# Shaping a nanobody against an FeS cluster biogenesis protein

A tryptophan sits in a loop of the target, just after a phenylalanine and a leucine, forming a greasy patch beside strands that carry acidic side chains. The target is an FeS cluster biogenesis domain-containing protein from Eubacteriales, possibly just one domain of it, and the binder is a nanobody. All structures and binding outcomes here are computed, and none has been measured.

Target sequence: MRFEITHEAEQYIKNNGNSAMVLLGNITGCCGGGGGMVIPEIDLRTSKDLSGYDQIIIGDINIFVDKRIDSKKKIEISLGKFLWIKSLSVELV

Starting nanobody: QVQLQESGGGLVQAGGSLRLSCAASGSISSNLIMGWYRQAPGKQREFVAISGINVADPAGSVKGRFTISRDNAKNTVYLQMNSLEPEDTAVYYCNVYRNNREYWGQGTQVTVSA

Computed backbone of the complex, before any changes:
Amino acid sequence: MRFEITHEAEQYIKNNGNSAMVLLGNITGCCGGGGGMVIPEIDLRTSKDLSGYDQIIIGDINIFVDKRIDSKKKIEISLGKFLWIKSLSVELV
Amino acid sequence: QVQLQESGGGLVQAGGSLRLSCAASGSISSNLIMGWYRQAPGKQREFVAISGINVADPAGSVKGRFTISRDNAKNTVYLQMNSLEPEDTAVYYCNVYRNNREYWGQGTQVTVSA
Repeated sequence: MRFEITHEAEQYIKNNGNSAMVLLGNITGCCGGGGGMVIPEIDLRTSKDLSGYDQIIIGDINIFVDKRIDSKKKIEISLGKFLWIKSLSVELV
Repeated sequence: QVQLQESGGGLVQAGGSLRLSCAASGSISSNLIMGWYRQAPGKQREFVAISGINVADPAGSVKGRFTISRDNAKNTVYLQMNSLEPEDTAVYYCNVYRNNREYWGQGTQVTVSA
């Protein structure tokens, strides 16, 4: 599993418990054809049940990745901003 | 997709209180930014309050009267509106921002009579 994580995102995770989960959101088809896309989500809370997740250690942080995510994809994690509020963003590439 | 359903609007006399709720459906993480906006007739849509992880910020014009709170387990945001004034009359919209996309509810009418 390949990762790209920005320094800002790494620091944000470190400041918020050193762990993040990458999970699959609901698939939605949108306008313009093609089937629905798998929409990844990222969460700073960790589940009590991690049996469906692979743990990956990057520096001082833990990334728990849903086993259903295609291991040939790259996971890109960055820190987004809306107004003055920061929030993690994730993409599968 | 995220579906947003606002509730709790209605008619109230000045000085009264209302509590709005907005529930986001689907597989929604605690990493959401959720907020409230309002639009009075003939005016531009106005920011009311926003909540992110470890953040709850009301707009200055409603600070002290409105409180935003959040139930992360239910992906639900609440707007407690106290000391309502006729100027608060508007359609109130829930907003969610996730992975560089914005989602809006259909709105709930709040009417404050003198």

Numbering runs sequentially along each chain, without an antibody scheme. Initially, the nanobody's CDR1 loop lies along target residues I42 to R45 and reaches S87 and L88. CDR2 covers the target's F82 to I85, while CDR3 meets its P40, E41 and F82. Each step swaps nanobody residues in the baseline, the best design so far.

## 1. S30L and I53L

What happens with S30L in CDR1 and I53L in CDR2? The pair is predicted to improve binding and becomes the baseline.

L30 gives up serine's side-chain hydrogen bonds to target D43 and R45, but keeps the backbone bond to D43 and still rests against R45. The binder's S29 and N31 gain bonds to D43. L53 settles against target N16 and L44, where isoleucine only grazed the surface. Closer packing may help, though neither swap can claim the credit alone.

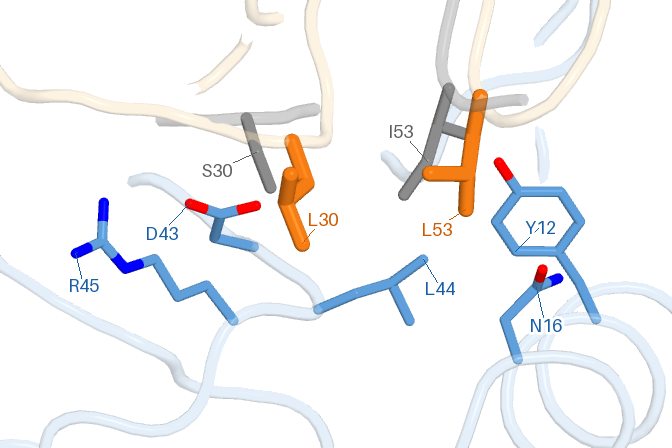
S30L and I53L near target Y12, N16, D43, L44 and R45, with old side chains gray, new ones orange and target residues blue. In every panel, a dashed line is a polar contact in that particular model; the text counts only contacts that most of the models share.

## 2. L30V and D57E

How do L30V in CDR1 and D57E in CDR2 fare? Predicted binding is essentially unchanged, so the baseline stays.

V30 keeps the backbone bond to target D43 and touches L44 as well as R45. The longer E57 retains the hydrogen bond to target W84 and also leans on it. These added contacts bring no evident gain.

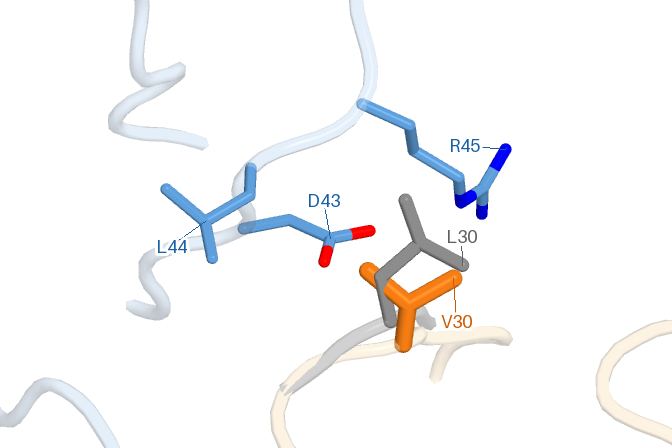
L30V beside target D43, L44 and R45.

## 3. I33L and D57S

What about I33L in CDR1 with D57S? Predicted binding is reduced, and both are dropped.

L33 meets the same target residues as isoleucine, F82, I85 and S87, and S57 still bonds to W84. The binder's I50 loses its contact with W84, which might matter, but the contacts give no clear explanation.

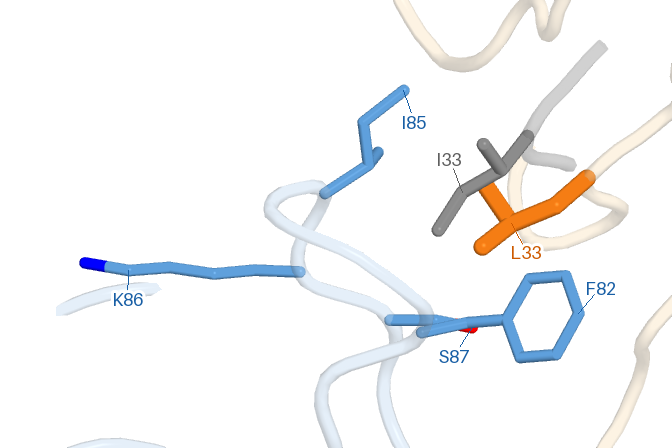
I33L among target F82, I85, K86 and S87.

## 4. L30V

What does L30V do by itself? Predicted binding stays about level, and leucine remains.

Both residues bond through their backbone to target D43 and rest against R45. Here the smaller hydrophobic side chain apparently serves equally well.

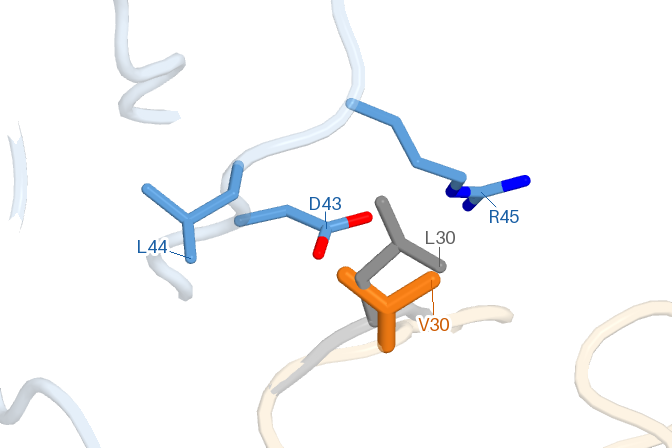
L30V next to target D43, L44 and R45.

## 5. N99D

What follows from N99D in CDR3? The swap is predicted to impair binding and is discarded.

Asparagine only brushes target P40 and E41. Aspartate has nearly the same shape but puts a negative charge close to E41, so repulsion is the likely cause.

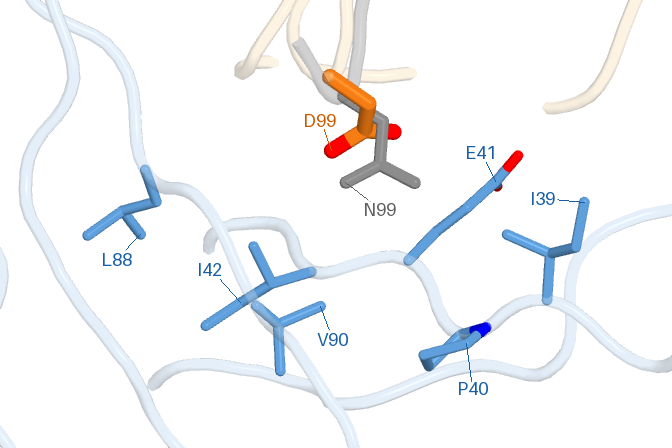
N99D near target P40, E41 and I42.

## 6. L53V and Y97F

How does L53V combine with Y97F in CDR3? Predicted binding falls, leaving the baseline in place.

The shorter V53 scarcely reaches target N16 and L44, which leucine lay against. F97 lacks tyrosine's hydroxyl but still meets target F82. Lost reach at 53 is a plausible cause, though the pair leaves that unproven.

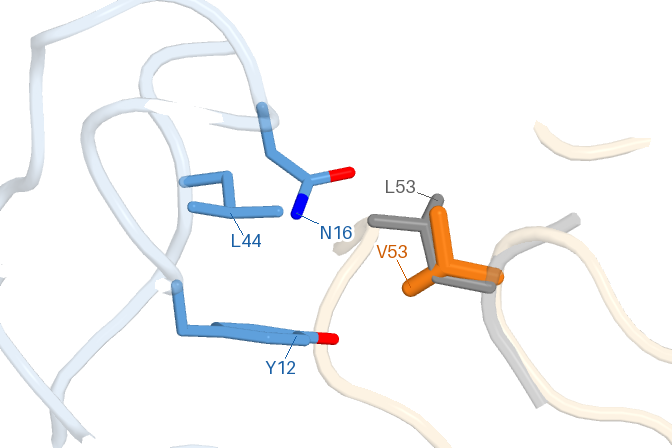
L53V facing target Y12, N16 and L44.

## 7. V55G and Y97F

And if Y97F comes with V55G in CDR2? This pair is predicted to impair binding and is set aside.

F97 again stays against target F82, while G55 loses most of valine's contact with target I85. Glycine also makes a backbone more flexible, which could unsettle the loop.

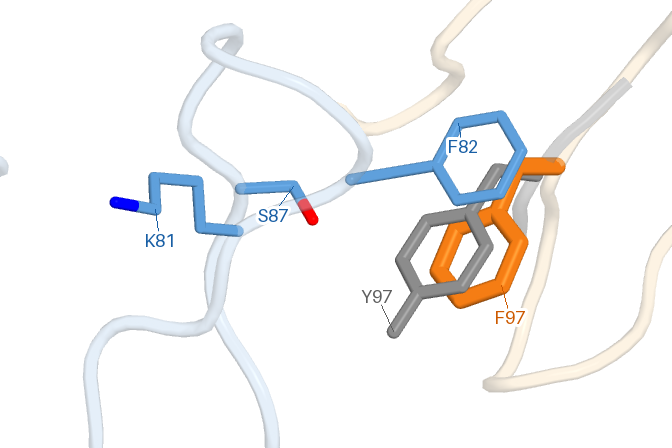
Y97F near target K81, F82 and S87.

## 8. N31M and E102Y

What comes of N31M in CDR1 and E102Y in CDR3? Predicted binding is sharply reduced, and neither is kept.

The new design cannot be placed reliably on the target, so only the old contacts offer clues. N31 bonded to target D43 and to the backbones of I42 and L88, while E102 lay against F82. Methionine cannot reproduce an amide's hydrogen bonds, though the bulky tyrosine may also contribute.

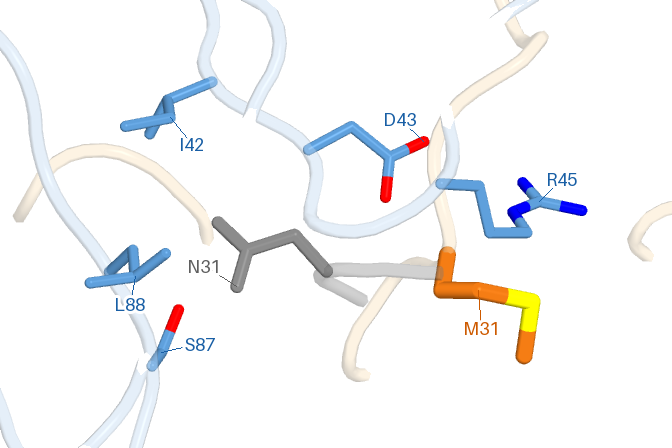
N31M among target I42, D43, R45, S87 and L88.

## 9. V55T

What is the effect of V55T in CDR2? Predicted binding is improved, and threonine joins the baseline.

Valine lay against target I85, whereas threonine hardly meets it, so the contacts do not explain the gain. Threonine keeps valine's branched shape, which glycine lacked, and its hydroxyl may suit a partly exposed position.

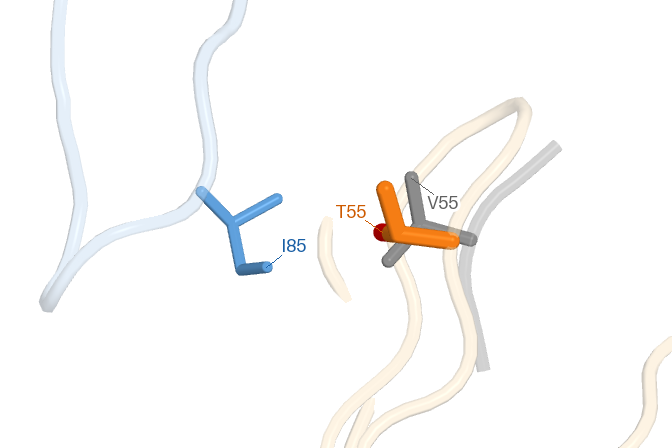
V55T beside target I85.

## 10. I28E and L30I

How do I28E and L30I, both in CDR1, turn out? They are predicted to impair binding severely and are dropped.

Residue 28 remains at the fringe, but now carries a negative charge near target D43. I30 keeps its backbone bond to D43 while shifting from L44 and T46 to R45, and the binder's N31 loses packing against D43 and S87. Either the charge or a displaced loop could be responsible.

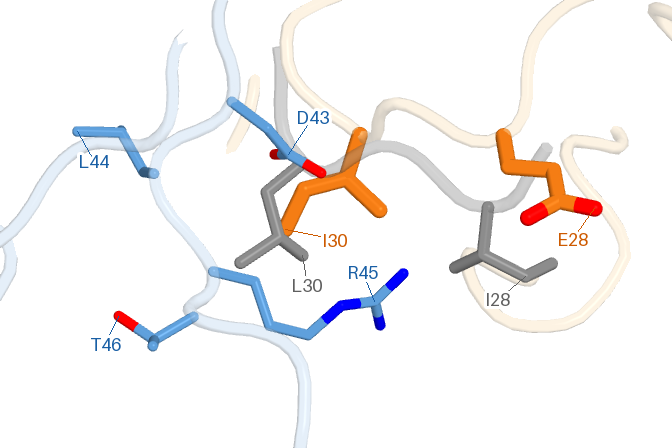
L30I and I28E near target D43, L44, R45 and T46.

## 11. I28V and L32I

What about another CDR1 pair, I28V and L32I? These swaps are predicted to improve binding, and both enter the baseline.

Residue 28 only skims target D43 and T46 before and after, and residue 32 makes no lasting target contact in either form. Any benefit is presumably indirect, perhaps through the shape of the loop.

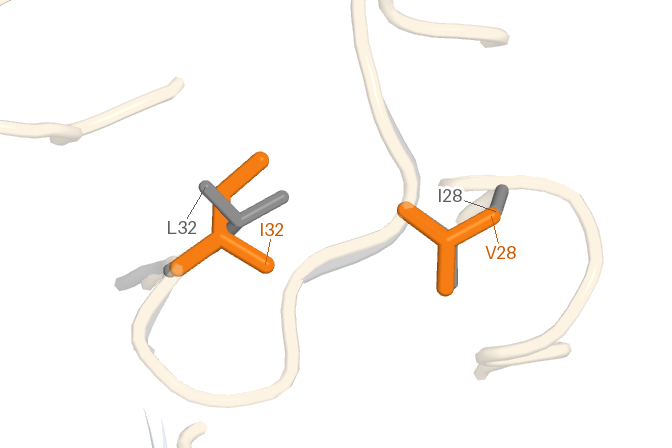
I28V and L32I, with no target residue close enough to be drawn.

## 12. N31S

What does N31S do in CDR1? Predicted binding drops steeply, so asparagine stays.

As with the design carrying methionine here, no dependable bound arrangement emerges, and this time a single swap is responsible. Serine is polar but short, and probably cannot bridge the backbones of target I42 and L88 as asparagine's amide does.

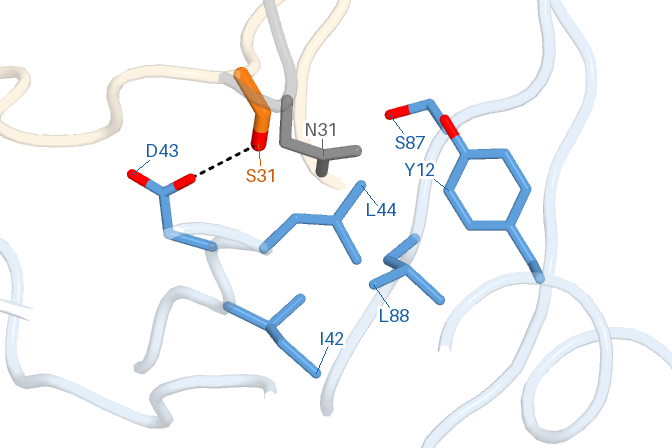
N31S near target I42, D43, S87 and L88.

## 13. G52N and Y97F

How does G52N in CDR2 fare alongside Y97F? Predicted binding hardly moves, and the baseline stands.

Glycine had little contact with target I85, whereas N52 rests on it and bonds to the K86 backbone. F97 still meets target F82. Either both swaps are nearly neutral or their effects cancel.

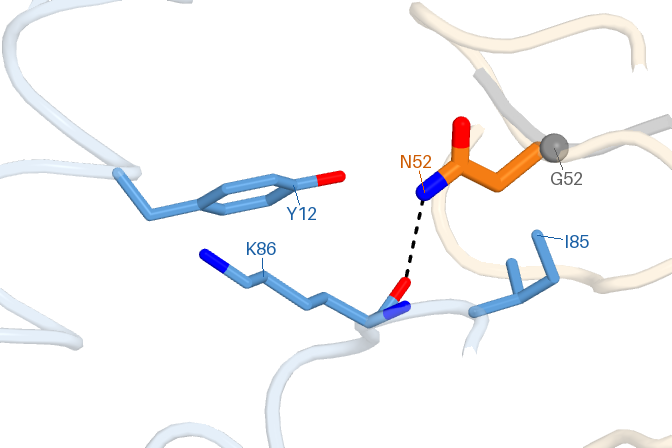
G52N beside target Y12, I85 and K86.

## 14. N100R

What happens with N100R in CDR3? Predicted binding is reduced, and the swap is not kept.

Asparagine only grazed target S89. Arginine lies against it, bonds to S78 and forms a salt bridge with E91. Elsewhere, however, the binder's N54 loses its bond to target N16, and N31 loses packing against D43. The new contacts may come at the cost of fit across the site.

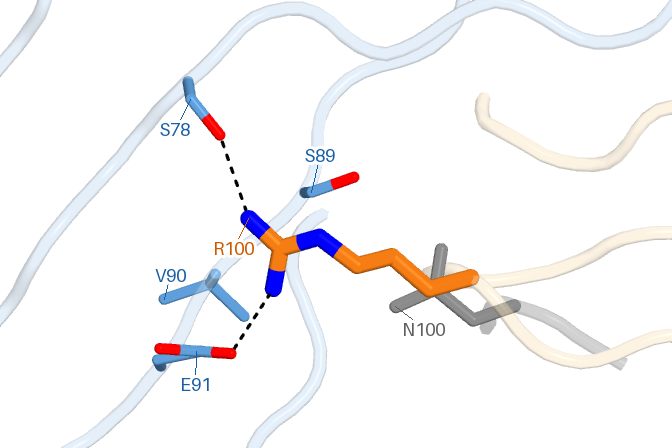
N100R near target S78, S89, V90 and E91.

## 15. I33M and D57F

Where do I33M in CDR1 and D57F in CDR2 lead? Predicted binding is greatly reduced, and both are discarded.

M33 keeps target F82 and I85 but loses S87. F57 lies against W84 and I85, yet cannot make aspartate's hydrogen bond to W84. Binder bonds to target N16 and P40 also disappear, suggesting that the larger side chains together disturb the wider fit.

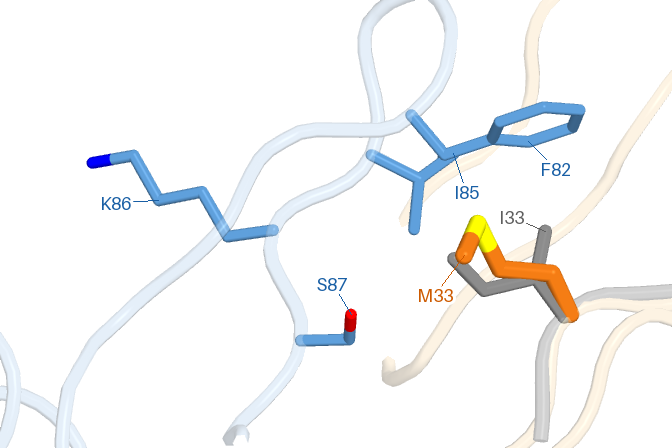
I33M among target F82, I85, K86 and S87.

## 16. L30S and L53I

What if L30S and L53I restore the starting residues? The pair is predicted to impair binding strongly, so the leucines stay.

S30 regains hydrogen bonds to target D43 and R45 but gives up leucine's packing against L44 and T46. I53 leaves target N16, and the binder's N31 loses its bond to D43. In keeping with step 1, close packing seems worth more here than serine's bonds.

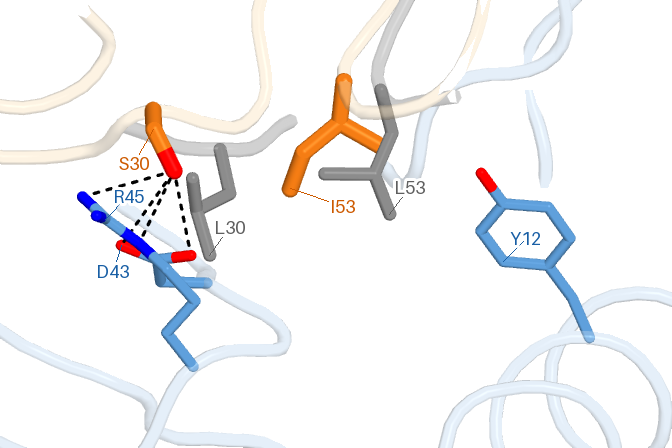
L30S and L53I near target Y12, D43 and R45, with the old binder laid onto the new pose.

## What the target wants

The best design comes from step 11 and carries I28V, S30L, L32I, I53L and V55T. Its predicted binding is greatly improved over the start, with moderate confidence in the modelled interface.

Final nanobody: QVQLQESGGGLVQAGGSLRLSCAASGSVSLNIIMGWYRQAPGKQREFVAISGLNTADPAGSVKGRFTISRDNAKNTVYLQMNSLEPEDTAVYYCNVYRNNREYWGQGTQVTVSA

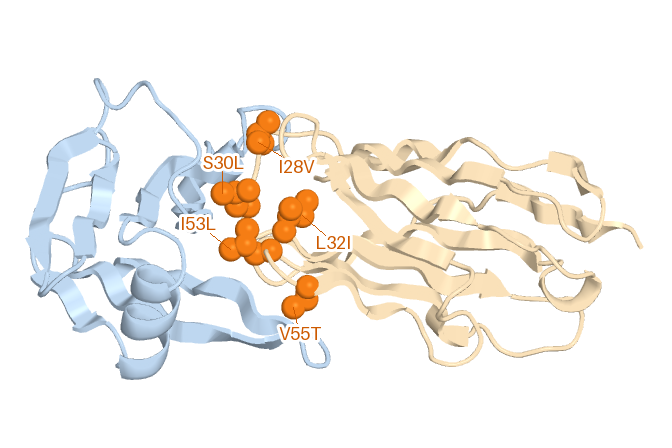
The whole final complex, with the target pale blue, the binder pale orange and side chains that differ from the start as orange spheres.

The predictions favor asparagine at binder position 31, bridging the backbones of target I42 and L88. They also favor leucines at 30 and 53, against target L44 and N16 respectively, although valine served at 30 when tried. Threonine is preferred at 55, and V28 with I32 helps as a pair.

On the target's F82 to I85 patch, the favored design keeps hydrophobic I33, F47 and I50, an aromatic ring at 97, and a hydrogen-bonding partner for W84 at 57. Its R98 pairs with target E41, beside a neutral N99.

The predictions argue against shortening N31, placing an acid at 99, putting arginine at 100, or enlarging 33 and 57 together. Extra contacts count for little, it seems, when they disturb the existing fit.